Target, a response regulator from Filimonas (possibly a single domain of it): MDTAHSEKKRILIIEDDTDECDLMAEHFSRYFRISGFVDNYDELMHLIQPEQPPQLILTSLNLPRKNGLEILQELKSNKNLQQIPVIIMSVSFPDFLKTQAMQMGASACVDKPELYSNYATFCKDIYNLTMQ

Starting binder, a nanobody (VHH): QVQLVESGGGLVQAGGSLRLSCAASGSIFSFHSMGWYRQAPGKQRELVAVIKSDGRTRYADSVEGRSTISSDNAKNTVYLQLSSLKPEDTAVYYCNAQVISRLSPRVRLLYWGQGTQVTVSS

Predicted structure:
């Protein structure tokens, strides 16, 4: 774990639930520099700046229009963005979809906690994954 | 772009009080929230207090009852009043703003100030 020797990684988060965004902002800000939240792929593409790209993208699986797998596919098909790690998160995340996402180039697939009180641990576990 | 400038930090004796200020400037469409985080030596950054644009507030347990967050929307400024200060409150205090993007009401951009040092002596 190299927290003391490095600047916090810049992350973008794709999530459409306002309450979950508030929880993520509180707890992920311990470990990361959140650049922003978006609720869809088109807005994500408008926010990515070539001179300061995100170092990690977190996306929920269940999103309107393009879901997290479709977003993963778009990101990994883009020559300029395919190197950015992508983690997919969901409350309900069937194993066959996790397997598919990993085959498509996801860096990890994680289950969101059912209880909001567990978000501190959830965010720490994601941070630990990014340190491996 | 949005800049956040903190002020009001410094050295204070235990039991004392400080008022931190954070002024936001730049191209600001609308706020979702403004707030304060802190990072003590050897610890991770933690929430202290946040105020949403609708006036709702949230405080960390460690400062509840000893702190008040407020805003002056005309000045794009957020304040944190800290009282009954303890040595454990020693940290760099960072202002945070979540700004609703012109792109979409569901897009938030997060901005951070450079921080202001608060040191509480015994």
């Amino acid at each position: 774990m190299d927290t003391a020797h490095s600047e916090k990684k810049r992350i973008l988060i794709i999530e459409d639930d306002t309450d979950e965004c508030d929880l993520m902002a509180e707890h992920f800000s311990r470990y990361f520099r959140i650049s922003g939240f978006v609720d869809n792929y088109d807005e994500l593409m408008h926010l990515i700046q070539p001179e300061q790209p995100p170092q990690l993208i977190l996306t929920s699986l269940n999103l309107p229009r393009k879901n997290g797998l479709e977003i993963l596919q778009e990101l990994k098909s883009n020559k300029n963005l395919q190197q950015i790690p992508v983690i997919i998160m969901s409350v309900s995340f069937p194993d066959f979809l996790k397997t598919q996402a990993m085959q498509m180039g996801a860096s990890a697939c994680v289950d969101k906690p059912e209880l909001y009180s567990n978000y501190a641990t959830f965010c720490k576990d994601i941070y630990n994954l990014t340190m491996q | 772009q949005v800049q956040l400038v903190e002020s009001g930090g410094g050295l204070v004796q235990a039991g004392g009080s400080l008022r931190l200020s954070c002024a936001a400037s730049g191209s600001i469409f609308s706020f979702h929230s403004m707030g304060w985080y802190r990072q003590a030596p050897g610890k991770q950054r933690e929430l202290v207090a946040v105020i949403k644009s609708d006036g709702r507030t949230r405080y960390a347990d460690s400062v509840e009852g000893r702190s008040t967050i407020s805003s002056d929307n005309a000045k794009n400024t957020v304040y944190l009043q800290l009282s009954s200060l303890k040595p454990e409150d020693t940290a760099v205090y960072y202002c945070n703003a979540q700004v609703i993007s012109r792109l979409s009401p569901r897009v938030r951009l997060l901005y951070w100030g450079q921080g202001t040092q608060v040191t509480v002596s015994s």

The site combined a target helix carrying D22, A25, E26 and S29, the stretch from I34 to D39 around a strand, and a further helical patch at E43 and L47. The nanobody's CDR3 loop ran along that strand, and its framework rested against the helix. Binder K52, R58, R106 and R108 formed salt bridges with the site's acidic residues.

Residues are numbered sequentially along each chain, not by an antibody scheme. All structures and changes in binding described here were computed, and none was measured.

## Step 1: R58->L

R58->L, in CDR2, was predicted to impair binding. The arginine had lain against target E26 and formed a salt bridge with it, whereas leucine only grazed that residue. Losing the charge pair was the likely cost, and the starting design was retained.

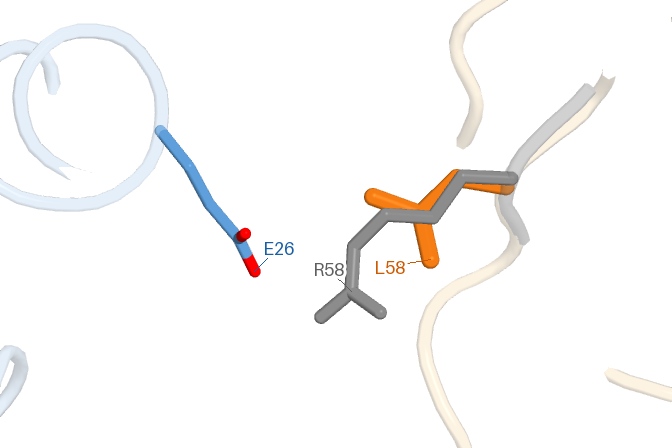
Binder R58->L beside target E26, with the old side chain in gray, the new one in orange and the target in blue. Dashes in these pictures mark polar contacts in a single prediction; the text counts only contacts that most of the models share.

## Step 2: R58->D and R108->K

Combining R58->D with R108->K in CDR3 was predicted to impair binding severely. Binder R108 had tied the target's helix and strand together, with a salt bridge to D22, a hydrogen bond to the T18 backbone, and both packing and backbone pairing at F37. The variant could not be placed reliably and was dropped. Aspartate may have repelled target E26, and lysine lacks arginine's broad hydrogen-bonding group, but the effects were not separated.

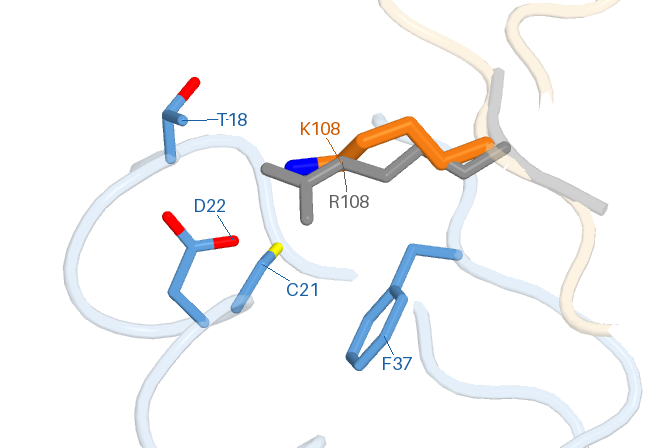
Binder R108->K with target T18, C21, D22 and F37.

## Step 3: R106->G

The CDR3 mutation R106->G was predicted to improve binding. Packing and a salt bridge with target D39 gave way to a hydrogen bond between the two backbones, while binder L110 lost contact with target G36. Glycine's flexibility may have let the loop settle closer to D39. This became the best design so far.

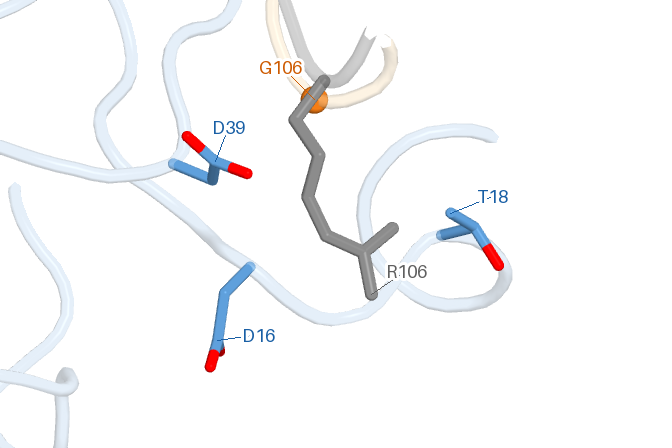
Binder R106->G with target D16, T18 and D39.

## Step 4: S104->G and L110->Y

Predicted binding was greatly impaired by S104->G with L110->Y, both in CDR3, and neither was kept. Binder S104 had only brushed target D39 and E43, but L110 had nestled against I34 and F37 while pairing with the S35 backbone. No trustworthy arrangement emerged for the variant. Tyrosine may have been too bulky, although the extra glycine could also have loosened the loop.

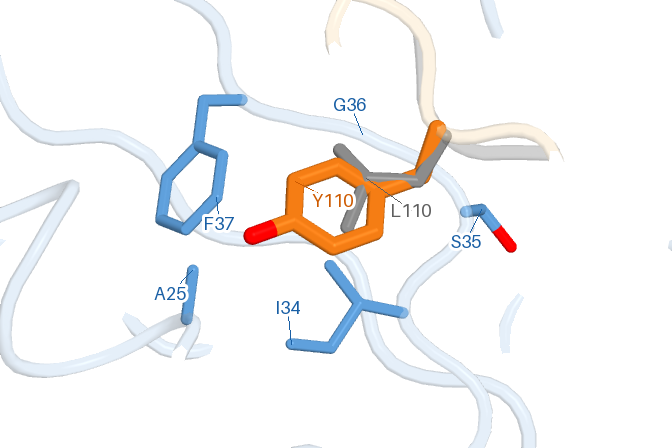
Binder L110->Y with target A25 and I34 through F37.

## Step 5: H32->Y and L103->D

Together, H32->Y in CDR1 and L103->D in CDR3 were predicted to improve binding. Tyrosine preserved histidine's hydrogen bond to target D22 and added packing against T18 and D22. Aspartate gave up leucine's contacts with target E43 and H46, while neighboring binder S104 gained packing and a hydrogen bond with E43. Either change could have supplied the benefit, and both were carried forward.

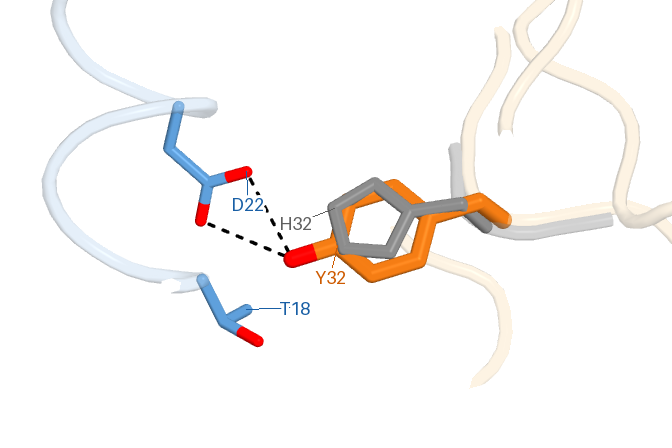
Binder H32->Y with target T18 and D22.

## Step 6: Y32->T and R108->I

Y32->T with R108->I was predicted to impair binding sharply relative to the best design so far. Threonine lost target D22 and scarcely reached T18. Isoleucine held on to target F37 but lacked arginine's bonds to D22 and T18. Contacts shifted elsewhere too: binder Y37 left target A25 and S29 for E26. New bonds from binder S33 to target D22 and binder K52 to target D19 apparently did not compensate, and the pair was discarded.

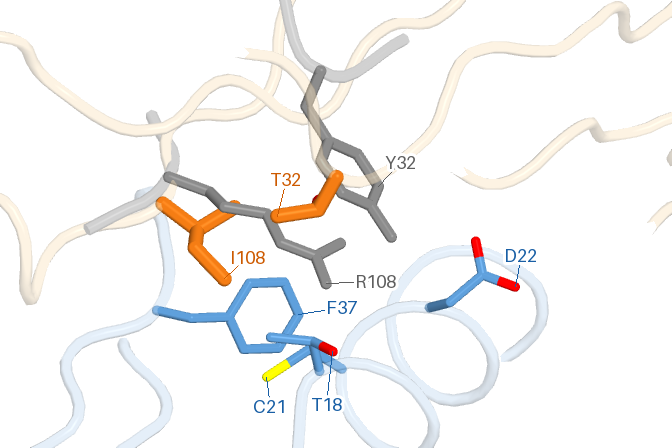
Binder R108->I and Y32->T with target T18, C21, D22 and F37.

## Step 7: R58->E and R108->T

A large impairment of binding was predicted for R58->E with R108->T, so neither was adopted. The variant's placement was too uncertain to assign contacts. Both mutations removed positive charges that had paired with target E26 and D22, and the new glutamate probably added repulsion.

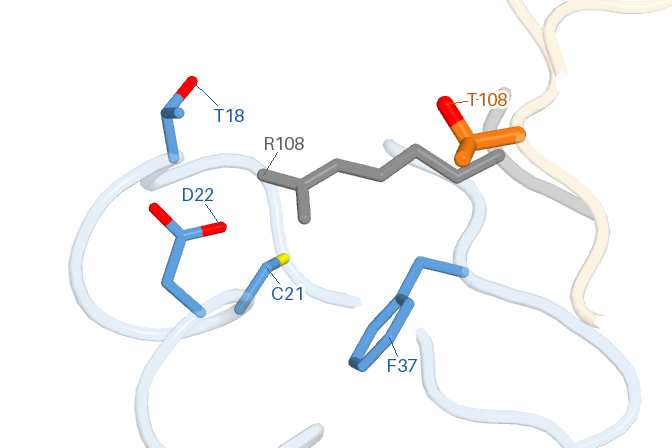
Binder R108->T, laid onto the earlier design's pose, with target T18, C21, D22 and F37.

## Step 8: F31->I and S101->P

F31->I in CDR1 and S101->P in CDR3 were jointly predicted to improve binding, and both entered the best design so far. Neither position touched the target consistently before or after, and binder S104 and V107 lost packing against target E43 and L47, respectively. The contacts did not explain the gain. Proline might have stiffened the loop in a useful shape, but it was not tested alone.

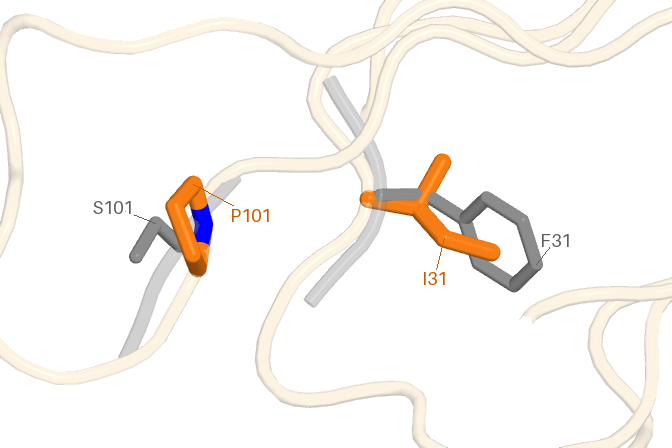
Binder S101->P and F31->I, with no target residue near enough to draw.

## Step 9: S104->R and L110->Y

Pairing S104->R with L110->Y was predicted to impair binding heavily. The mutations replaced a serine hydrogen-bonded to target E43 and the leucine seated against I34 and F37. The variant had no dependable bound structure and was set aside. The resemblance to step 4 cast suspicion on tyrosine, though position 104 had changed both times.

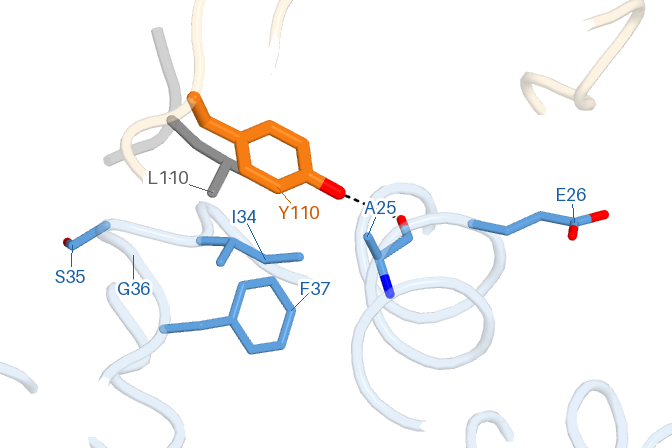
Binder L110->Y with target A25, E26 and I34 through F37.

## Step 10: L110->M

L110->M left predicted binding about the same. Methionine kept the contact with target I34 and the backbone bond to S35, and touched A25 in place of F37. A flexible hydrophobic side chain seemed an adequate substitute, but leucine stayed.

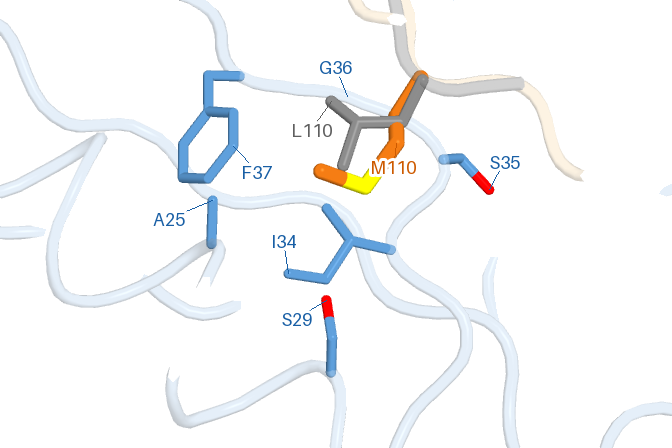
Binder L110->M with target A25, S29 and I34 through F37.

## Step 11: L110->Q

L110->Q was predicted to impair binding strongly and was not retained. Glutamine still touched target I34 and paired with the S35 backbone, and it even added a hydrogen bond to the I34 backbone. However, it lost target F37, while binder Y32 lost packing against target T18, and binder R45 against H5 and K8. Since methionine had given up F37 harmlessly, the likelier problem was a polar amide in a hydrophobic spot.

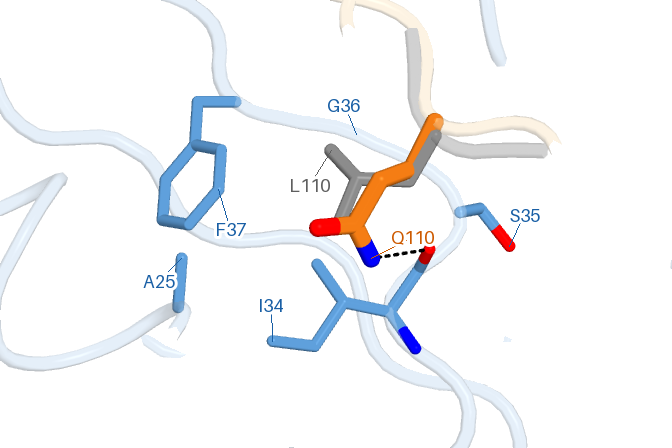
Binder L110->Q with target A25 and I34 through F37.

## Step 12: Q98->H

For Q98->H in CDR3, the prediction was severely impaired binding, so glutamine remained. It had made only glancing contact with target A25 and F37, and the variant could not be positioned with confidence. Those light contacts did not account for so large an effect, although a rigid ring may have fitted poorly there.

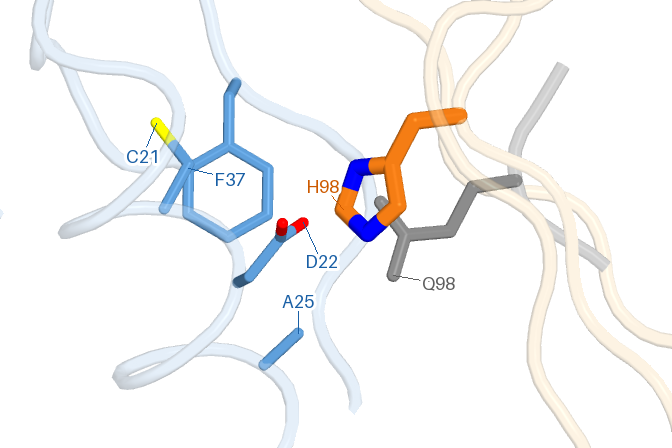
Binder Q98->H with target C21, D22, A25 and F37.

## Step 13: R58->H and R108->L

R58->H with R108->L was predicted to impair binding greatly, leaving the best design so far unchanged. No reliable complex was obtained. Neither leucine nor a mostly neutral histidine would be expected to replace the arginines' salt bridges to target D22 and E26.

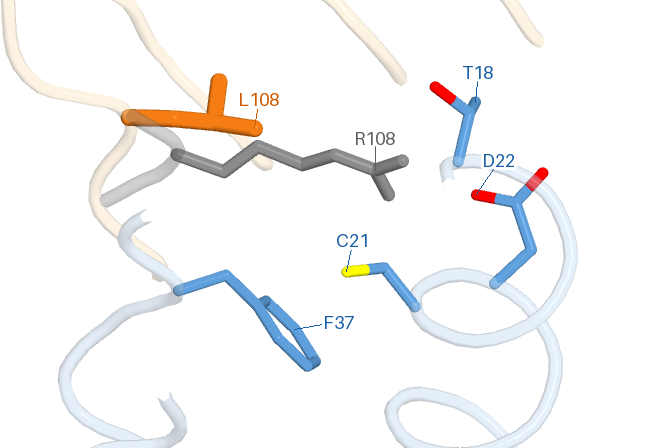
Binder R108->L, laid onto the earlier design's pose, with target T18, C21, D22 and F37.

## Step 14: R58->S and G106->A

Predicted binding was impaired by R58->S with G106->A, and both were dropped. Serine no longer engaged target E26. Alanine lost glycine's backbone bond to target D39 and merely skimmed F37 through N40. Its methyl group may have disturbed the loop, but step 1 suggested that losing R58 could be costly by itself.

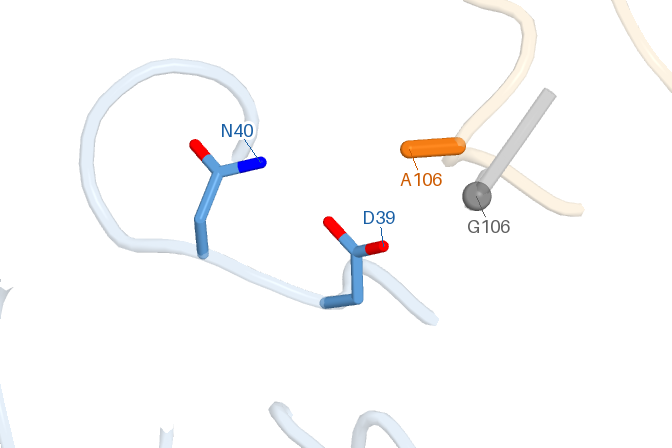
Binder G106->A with target D39 and N40.

## Step 15: Y32->S and L109->F

Y32->S with L109->F in CDR3 was predicted to impair binding by a wide margin, and neither was kept. Phenylalanine touched target L47 as leucine had, but serine lost the contacts with T18 and D22. Binder Y37 again moved from target A25 and S29 to E26, and binder Q44 left target Y31. The same shifts had accompanied a small residue at position 32 in step 6, which implicated the loss of tyrosine without isolating it.

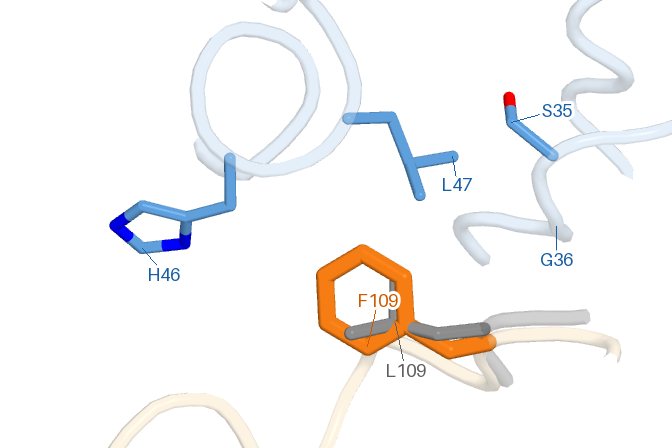
Binder L109->F with target S35, G36, H46 and L47.

## The resulting design

The best design overall carried F31->I, H32->Y, S101->P, L103->D and R106->G, which together were predicted to improve binding greatly over the start.

Final sequence: QVQLVESGGGLVQAGGSLRLSCAASGSIFSIYSMGWYRQAPGKQRELVAVIKSDGRTRYADSVEGRSTISSDNAKNTVYLQLSSLKPEDTAVYYCNAQVIPRDSPGVRLLYWGQGTQVTVSS

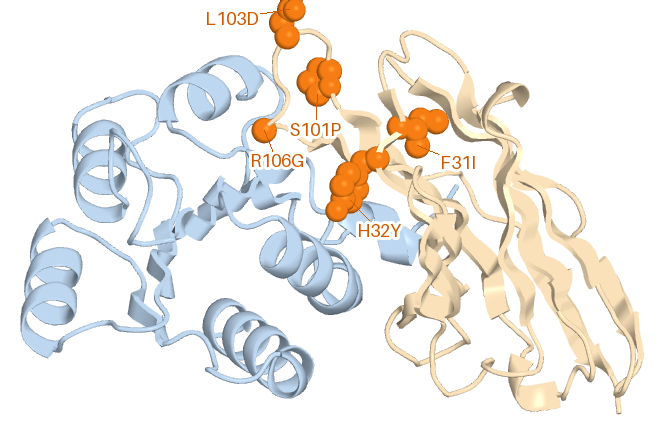
The whole final complex, with the target in pale blue, the binder in pale orange and side chains that differ from the start as orange spheres.

## What the predictions favored

Against the target's acidic helix, the predictions favored long, positive side chains: binder R58 facing E26, and R108 facing D22 while also lying against F37. Every variant replacing either fared worse, although R108 was never changed alone. They also favored tyrosine at binder position 32, large enough to cover target T18 and D22.

Along the target's strand, they favored backbone pairing through binder positions 106, 108 and 110. Glycine at 106 outperformed a salt-bridging arginine, and 110 suited a nonaromatic hydrophobic residue, leucine or methionine. Binder K52, V107 and L109 and framework residues including Y37, R45 and W112 completed the modelled interface, with their preferences largely untested.

The substitutions to avoid on direct evidence were leucine at 58, histidine at 98 and glutamine at 110. Paired mutations also argued, less firmly, against acidic residues at 58, replacing arginine at 108, small residues at 32 and tyrosine at 110.